Side-chain swaps in a nanobody against a cupin domain protein

The target was a bacterial cupin type-2 domain-containing protein, with the sequence: MELEHWNEEKEGVLSEDAMRRKLEERGYVVNRYVYPPSTYFPPHTHGVDKIDGVLSGRFRLEMGGKSVILEAGDAIAVPKGEVHSAEVVGDEPVVSLDAIK

The starting nanobody, numbered sequentially along its chain, was: QVQLVESGGGMVQPGGSLRLSCAASGFTFGDASMSWVRRAPGKGPEWVSTILAEDDTASYADSVKGRFTISRDNAKNTLYLQMNSLKPEDTALYYCTATLVDEDYPDYNERFYWGQGTQVTVSS

All structures and all gains or losses in binding were computed, and none was checked by experiment.

The first trial was S33L/Y105E. Ser33, in the binder's CDR1 loop, only grazed target Pro43 and His44, and Tyr105 in CDR3 had no stable contact. The pair sharply lowered predicted affinity. No reliable pose emerged, so contacts could not explain the loss, and the starting design remained the parent, the best design so far.

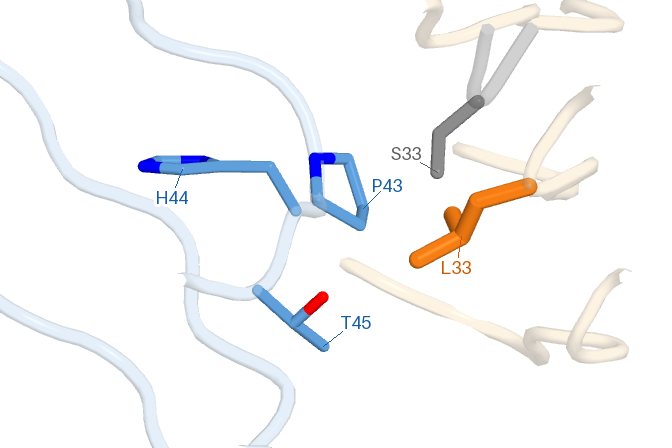
S33L beside target Pro43, His44 and Thr45, with the old side chain gray, the new one orange and the target's residues blue. Only one of the repeated predictions is pictured each time, with dashes for its possible hydrogen bonds; the text goes by what most predictions agree on, which may be fewer bonds.

The second trial, S33D/N109R, paired another swap of the lightly engaged Ser33 with one at CDR3 Asn109, which had no regular partner. It was neutral for predicted binding and was not kept. Asp33 lay against target His44 and hydrogen-bonded to the backbone and side chain of Thr45. Binder Arg109 met target Tyr33 and Tyr35, hydrogen-bonding to the latter, and formed a salt bridge with Asp98, while binder Trp47 left target Tyr40. That loss, or the cost of stripping water from charged groups, may have offset the new bonds.

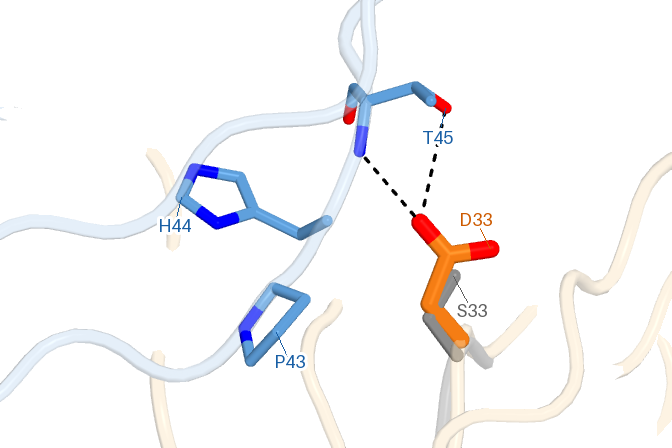
S33D with target Pro43, His44 and Thr45.

S33H/E54D replaced Ser33 again and shortened CDR2 Glu54, which hydrogen-bonded to target Thr45. The computed verdict was essentially unchanged binding, and the parent stayed. His33 rested on target His44 and bonded to Thr45 as aspartate had, but binder Asp54 lost contact. In a shifted pose, binder Asp107 reached target Tyr33, binder Tyr108 moved from target Val48 and Ile100 to Tyr35 and Phe41, and binder Glu110 lost its bond to target His44. Gains and losses apparently cancelled.

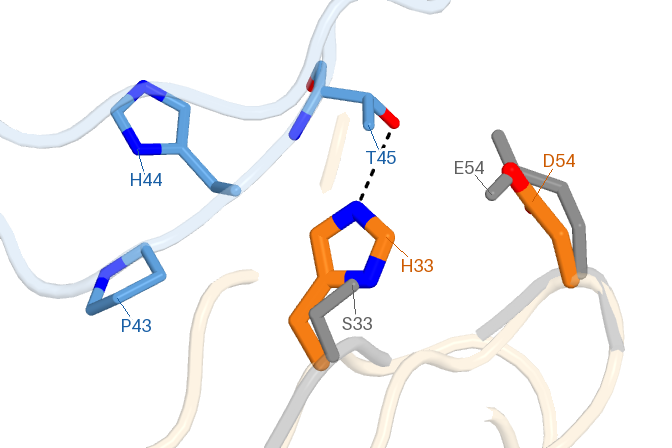
S33H/E54D with target Pro43, His44 and Thr45.

S33G/V101I/Y108W removed the Ser33 side chain and enlarged two CDR3 residues: Val101, which brushed target Thr45 and His46, and Tyr108, which lay against target Val48 and Ile100. The prediction was a much worse binder. The variant could not be placed with confidence, leaving the cause unresolved.

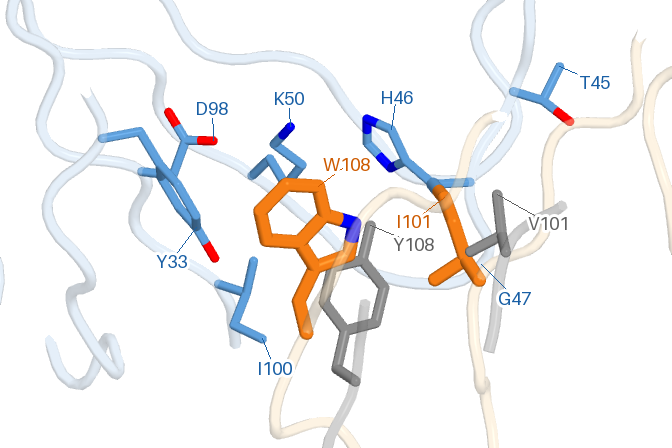
Y108W and V101I with target Tyr33, Thr45, His46, Gly47, Lys50, Asp98 and Ile100.

L52Y/E103S altered CDR2 Leu52, in slight contact with target His44 and Val83, and CDR3 Glu103, which touched target Gly47 and hydrogen-bonded to its backbone. The variant was dropped, with far weaker predicted binding. Serine may have been too short to preserve that bond, although there was no dependable pose to show it.

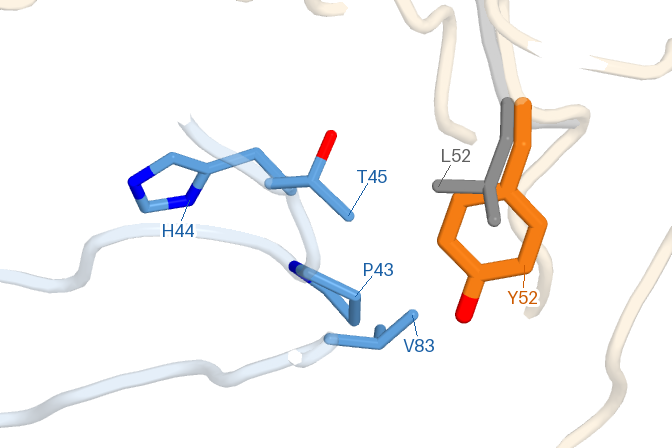
L52Y, laid onto the parent's pose, with target Pro43, His44, Thr45 and Val83.

E54D/Y105D/E110D put aspartate in place of Glu54, the partner of target Thr45, and of the binder's unengaged Tyr105. It also shortened CDR3 Glu110, which hydrogen-bonded to target His44 and formed a salt bridge with Lys50. Together the swaps lowered predicted affinity. The pose was uncertain, but acids shorter by a methylene group might have failed to reach their partners.

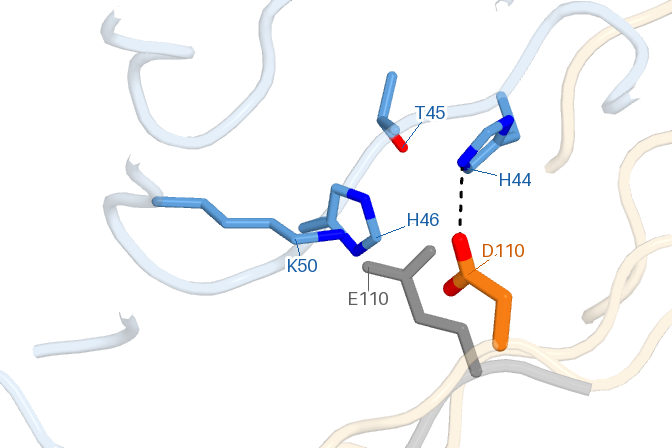
E110D with target His44, Thr45, His46 and Lys50.

T50W/E54N/T97F removed the charge of Glu54 and replaced two threonines, CDR2 Thr50 against target Pro43 and CDR3 Thr97 against target Pro42. The combination was a severe setback for modelled binding. No convincing complex was found; possibly the large rings left too little room for the target's prolines.

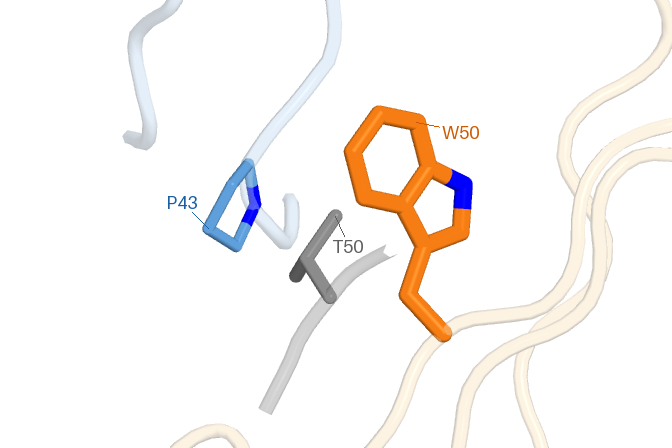
T50W with target Pro43.

S33D/F112W revisited Ser33, at the edge of target Pro43 and His44, and enlarged CDR3 Phe112, which sat against target Phe41, Pro42 and His44. The verdict was improved predicted binding, and the variant became the parent. Asp33 again contacted target His44 and hydrogen-bonded to the backbone and side chain of Thr45, while binder Trp112 kept the partners of the phenylalanine. As the pose shifted, framework Val37 gained target Pro42 and binder Tyr108 released target Val48. The broader indole may have covered the target's rings more fully, although neither swap was tested alone.

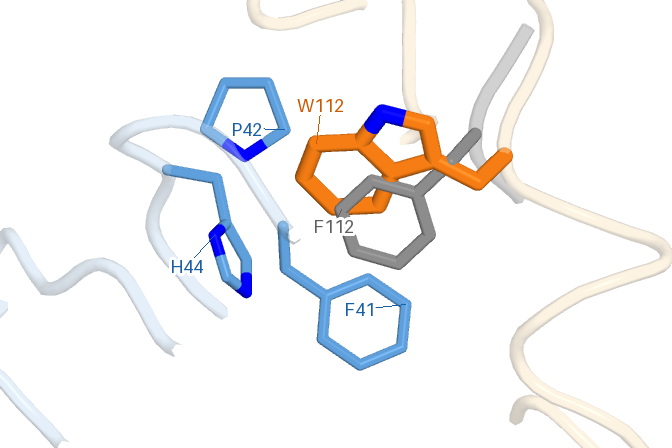
F112W with target Phe41, Pro42 and His44.

G30S/D55G/L100V changed Gly30 in CDR1, Asp55 in CDR2 and Leu100 in CDR3, none of which consistently touched the target. The result was a far worse binder by prediction. There was no trustworthy pose to interpret, but removing one glycine and adding another could have changed the shapes the loops preferred.

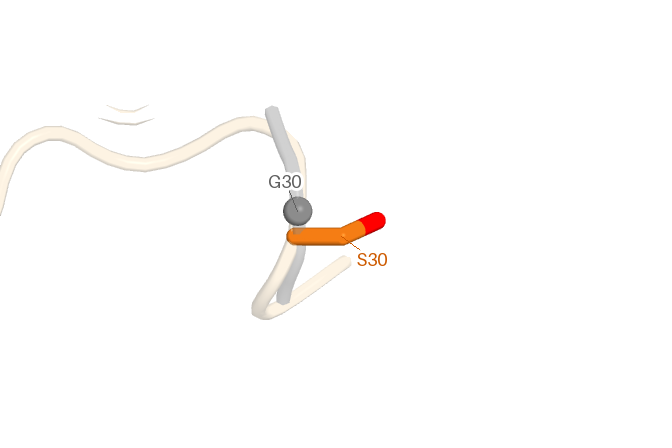
G30S, with no target residue near enough to draw.

T99L/N109H fell within CDR3, where Thr99 rested on target His44 and binder Asn109 now skimmed target Val34, Thr39 and Phe41. The variant was set aside, as it was predicted to bind less well. Leu99 retained target His44, and binder His109 only grazed target Tyr33. The pose moved, returning binder Tyr108 to target Val48 and parting binder Val101 from target His46. These exchanges did not clearly account for the decline.

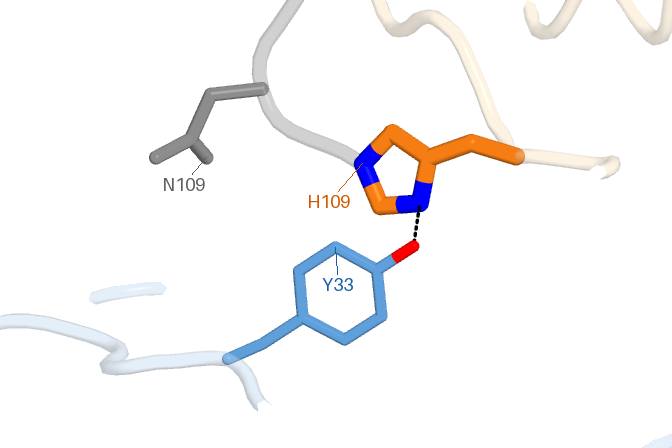
N109H with target Tyr33, the parent laid onto the new pose.

F29V/A58I/T99L combined the same swap beside target His44 with changes at CDR1 Phe29 and CDR2 Ala58, both without lasting target contact. This set raised predicted affinity and was carried forward. Val29 and Ile58 remained unengaged, and Leu99 stayed on target His44. The pose shifted and binder Val101 again lost target His46, but binder Tyr108 now hydrogen-bonded to the backbone of target Gly47 as well as regaining Val48. That bond may have helped. Since T99L was common to this trial and the preceding one, the accompanying swaps evidently made the difference.

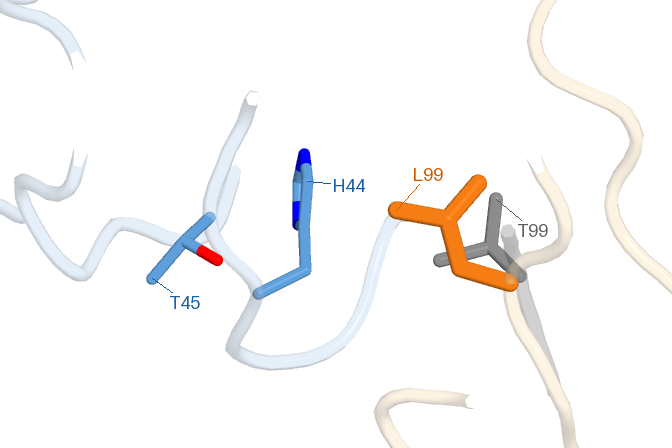
T99L with target His44 and Thr45.

L100V/P106D replaced two CDR3 residues, the unengaged Leu100 and Pro106, which lightly touched the target's Val29. It was an improvement for computed binding and became the new parent. Neither Val100 nor Asp106 made a stable contact, so the interface offered no direct explanation. Relief of proline's backbone constraint was one possibility.

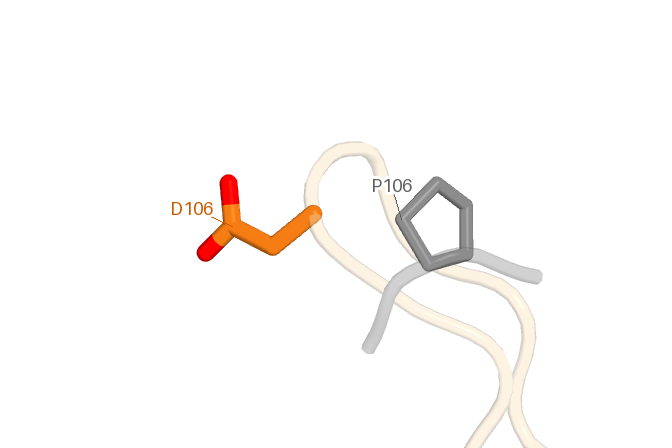
P106D, the parent laid onto the new pose, with no target residue near enough to draw.

D33P/L99Y changed two binder residues lying against target His44, of which Asp33 also held target Thr45 through hydrogen bonds. The predicted verdict was greatly reduced binding. No pose could be assigned reliably. Proline has no side-chain group able to replace those bonds, and tyrosine may have been too bulky, so either could have been responsible.

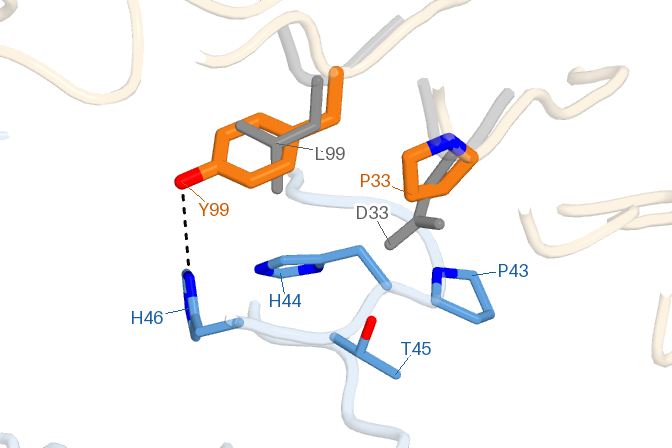
L99Y and D33P with target Pro43, His44, Thr45 and His46.

Y108A/E110H removed the ring of Tyr108, which covered target Gly47 and Val48 and bonded to the Gly47 backbone. It also replaced binder Glu110, which by now lay against target His46 and hydrogen-bonded to it. The model gave a much poorer binder. Ala108 only brushed target Ile100, binder His110 scarcely met target His46, and framework Val37 lost target Pro42. Giving up both hydrogen bonds and the surrounding packing probably loosened this side of the interface.

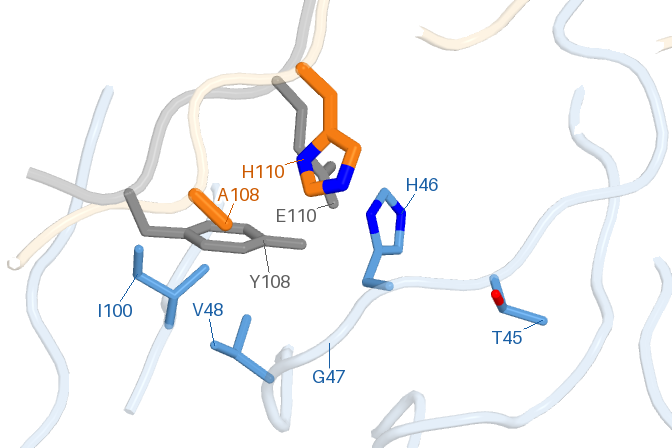
Y108A/E110H with target Thr45, His46, Gly47, Val48 and Ile100.

N109R/E110D/W112F changed the now unengaged Asn109, shortened Glu110 at target His46, and reverted binder Trp112, which lay on target Phe41, Pro42 and His44. The variant was discarded for weaker predicted binding. Arg109 touched and hydrogen-bonded to target Tyr33, and binder Phe112 kept the same partners. Binder Asp110 still bonded to target His46 but no longer packed against it, and binder Tyr108 lost its bond to target Gly47. The smaller side chains plausibly made a looser fit.

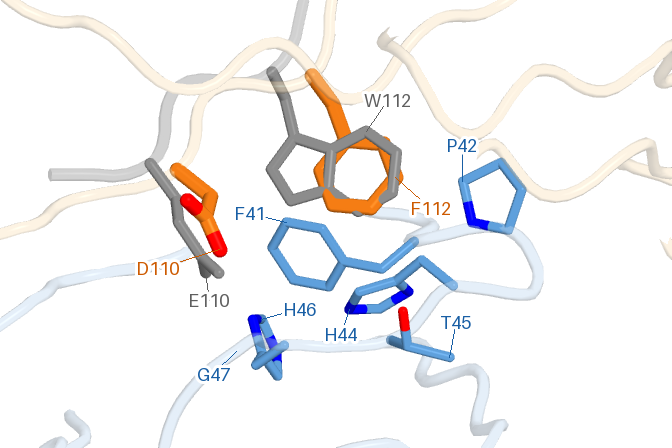
W112F and E110D with target Phe41, Pro42, His44, Thr45, His46 and Gly47.

T50N/Y108M replaced Thr50, against target Pro43, and binder Tyr108, against target Gly47 and Val48. The swaps lowered predicted affinity steeply. Asn50 kept only marginal contact with target Pro43, and binder Met108 settled on target Ile100 instead of the tyrosine's partners. Methionine offers hydrophobic surface but neither a ring nor a hydroxyl, which may have mattered alongside the weaker proline contact.

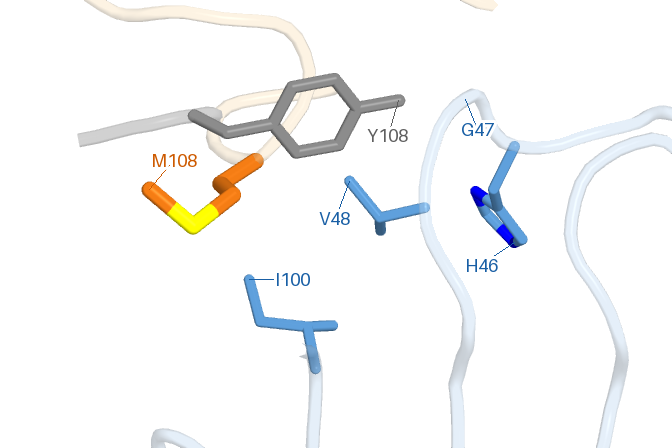
Y108M with target His46, Gly47, Val48 and Ile100.

L52M/L99T altered Leu52, now resting on target Thr45, and returned binder Leu99, on target His44, to threonine. This was a major setback for predicted binding. Met52 reached both of those target residues, but Thr99 hardly touched the histidine, and binder Asp33 lost its bond to the side chain of target Thr45. Leucine probably filled the space at position 99 better in this parent, although methionine might also have disturbed Asp33.

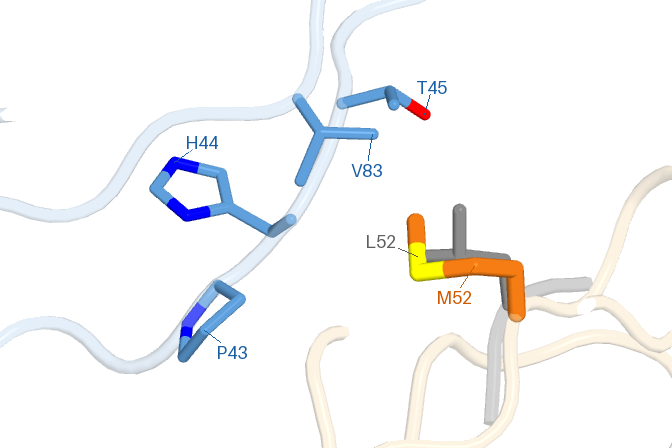
L52M with target Pro43, His44, Thr45 and Val83.

T50V/L52F changed the CDR2 residues that lay on target Pro43 and Thr45, respectively. The computed verdict was reduced binding. Phe52 spread across target His44, Thr45 and Val83, whereas binder Val50 barely reached target Pro43. Valine is about the size of threonine, so the missing hydroxyl or crowding by the new ring may have outweighed the wider contact.

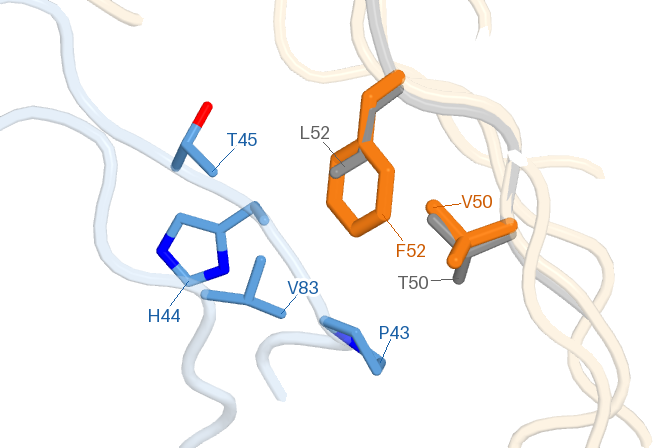
L52F and T50V with target Pro43, His44, Thr45 and Val83.

E110D/W112F again reduced the side chains facing target His46 and the Phe41, Pro42 and His44 patch, this time leaving binder Asn109 intact. The prediction was a worse binder. Asp110 lost stable contact, while Phe112 kept its partners. Binder Asp106 and Asp107 engaged target Tyr33, and binder Tyr108 traded target Val48 and its Gly47 bond for Phe41. The pair thus did harm with or without N109R, perhaps because the larger residues helped hold Tyr108 in place.

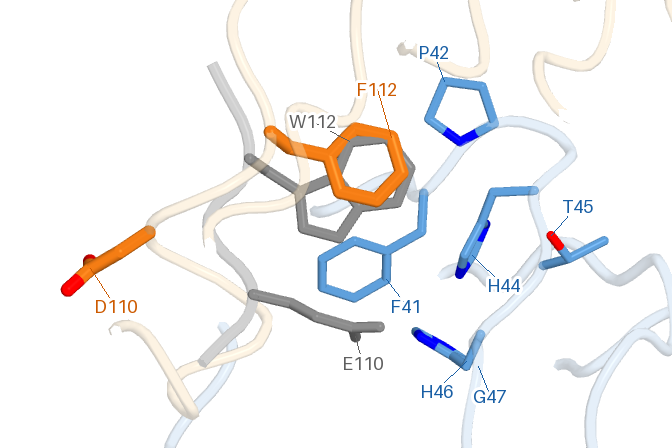
E110D/W112F with target Phe41, Pro42, His44, Thr45, His46 and Gly47.

The best design overall was therefore the parent established by L100V/P106D. It carried F29V/S33D/A58I/T99L/L100V/P106D/F112W, had a confidently modelled interface, and was predicted to bind far better than the starting nanobody.

Its sequence was: QVQLVESGGGMVQPGGSLRLSCAASGFTVGDADMSWVRRAPGKGPEWVSTILAEDDTISYADSVKGRFTISRDNAKNTLYLQMNSLKPEDTALYYCTALVVDEDYDDYNERWYWGQGTQVTVSS

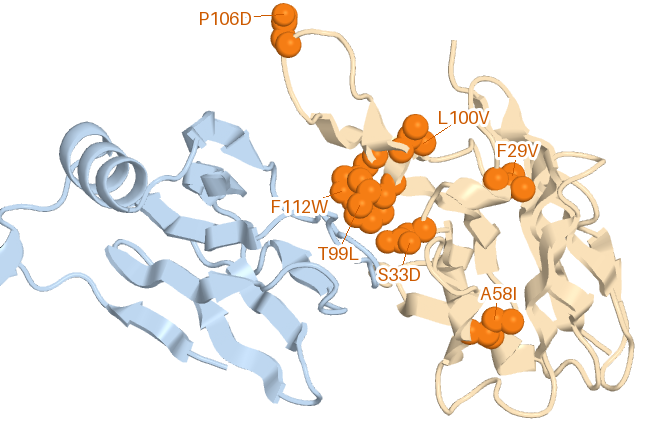
The whole final complex, with the target pale blue, the binder pale orange and the side chains that differ from the start as orange spheres.

The predictions favored a binder that followed the target loop from Tyr40 to Val48. The rings of target Tyr40, Phe41, Pro42 and Pro43 were met by the binder's hydrophobic Val37, Pro45, Trp47, Trp112 and Trp114, with small side chains at Ser35, Thr50 and Thr97 beside the prolines. Binder Leu99 and Leu52 supplied medium-sized aliphatic surfaces for target His44 and Thr45. The more polar stretch was best served by side chains that both packed and hydrogen-bonded: aspartate at binder position 33 for target His44 and Thr45, glutamate at 110 for target His46, and tyrosine at 108 for target Gly47 and Val48.

The predictions disfavored variants with aromatic rings at binder positions 50, 52, 97 or 99, with leucine, glycine or proline at 33, or with any tested replacement of Thr50, Leu52, Tyr108 or Glu110. Because swaps always came in combination, these preferences remained inferences. Loop residues with little or no target contact also moved predicted binding in both directions, and so could not be treated as free to change.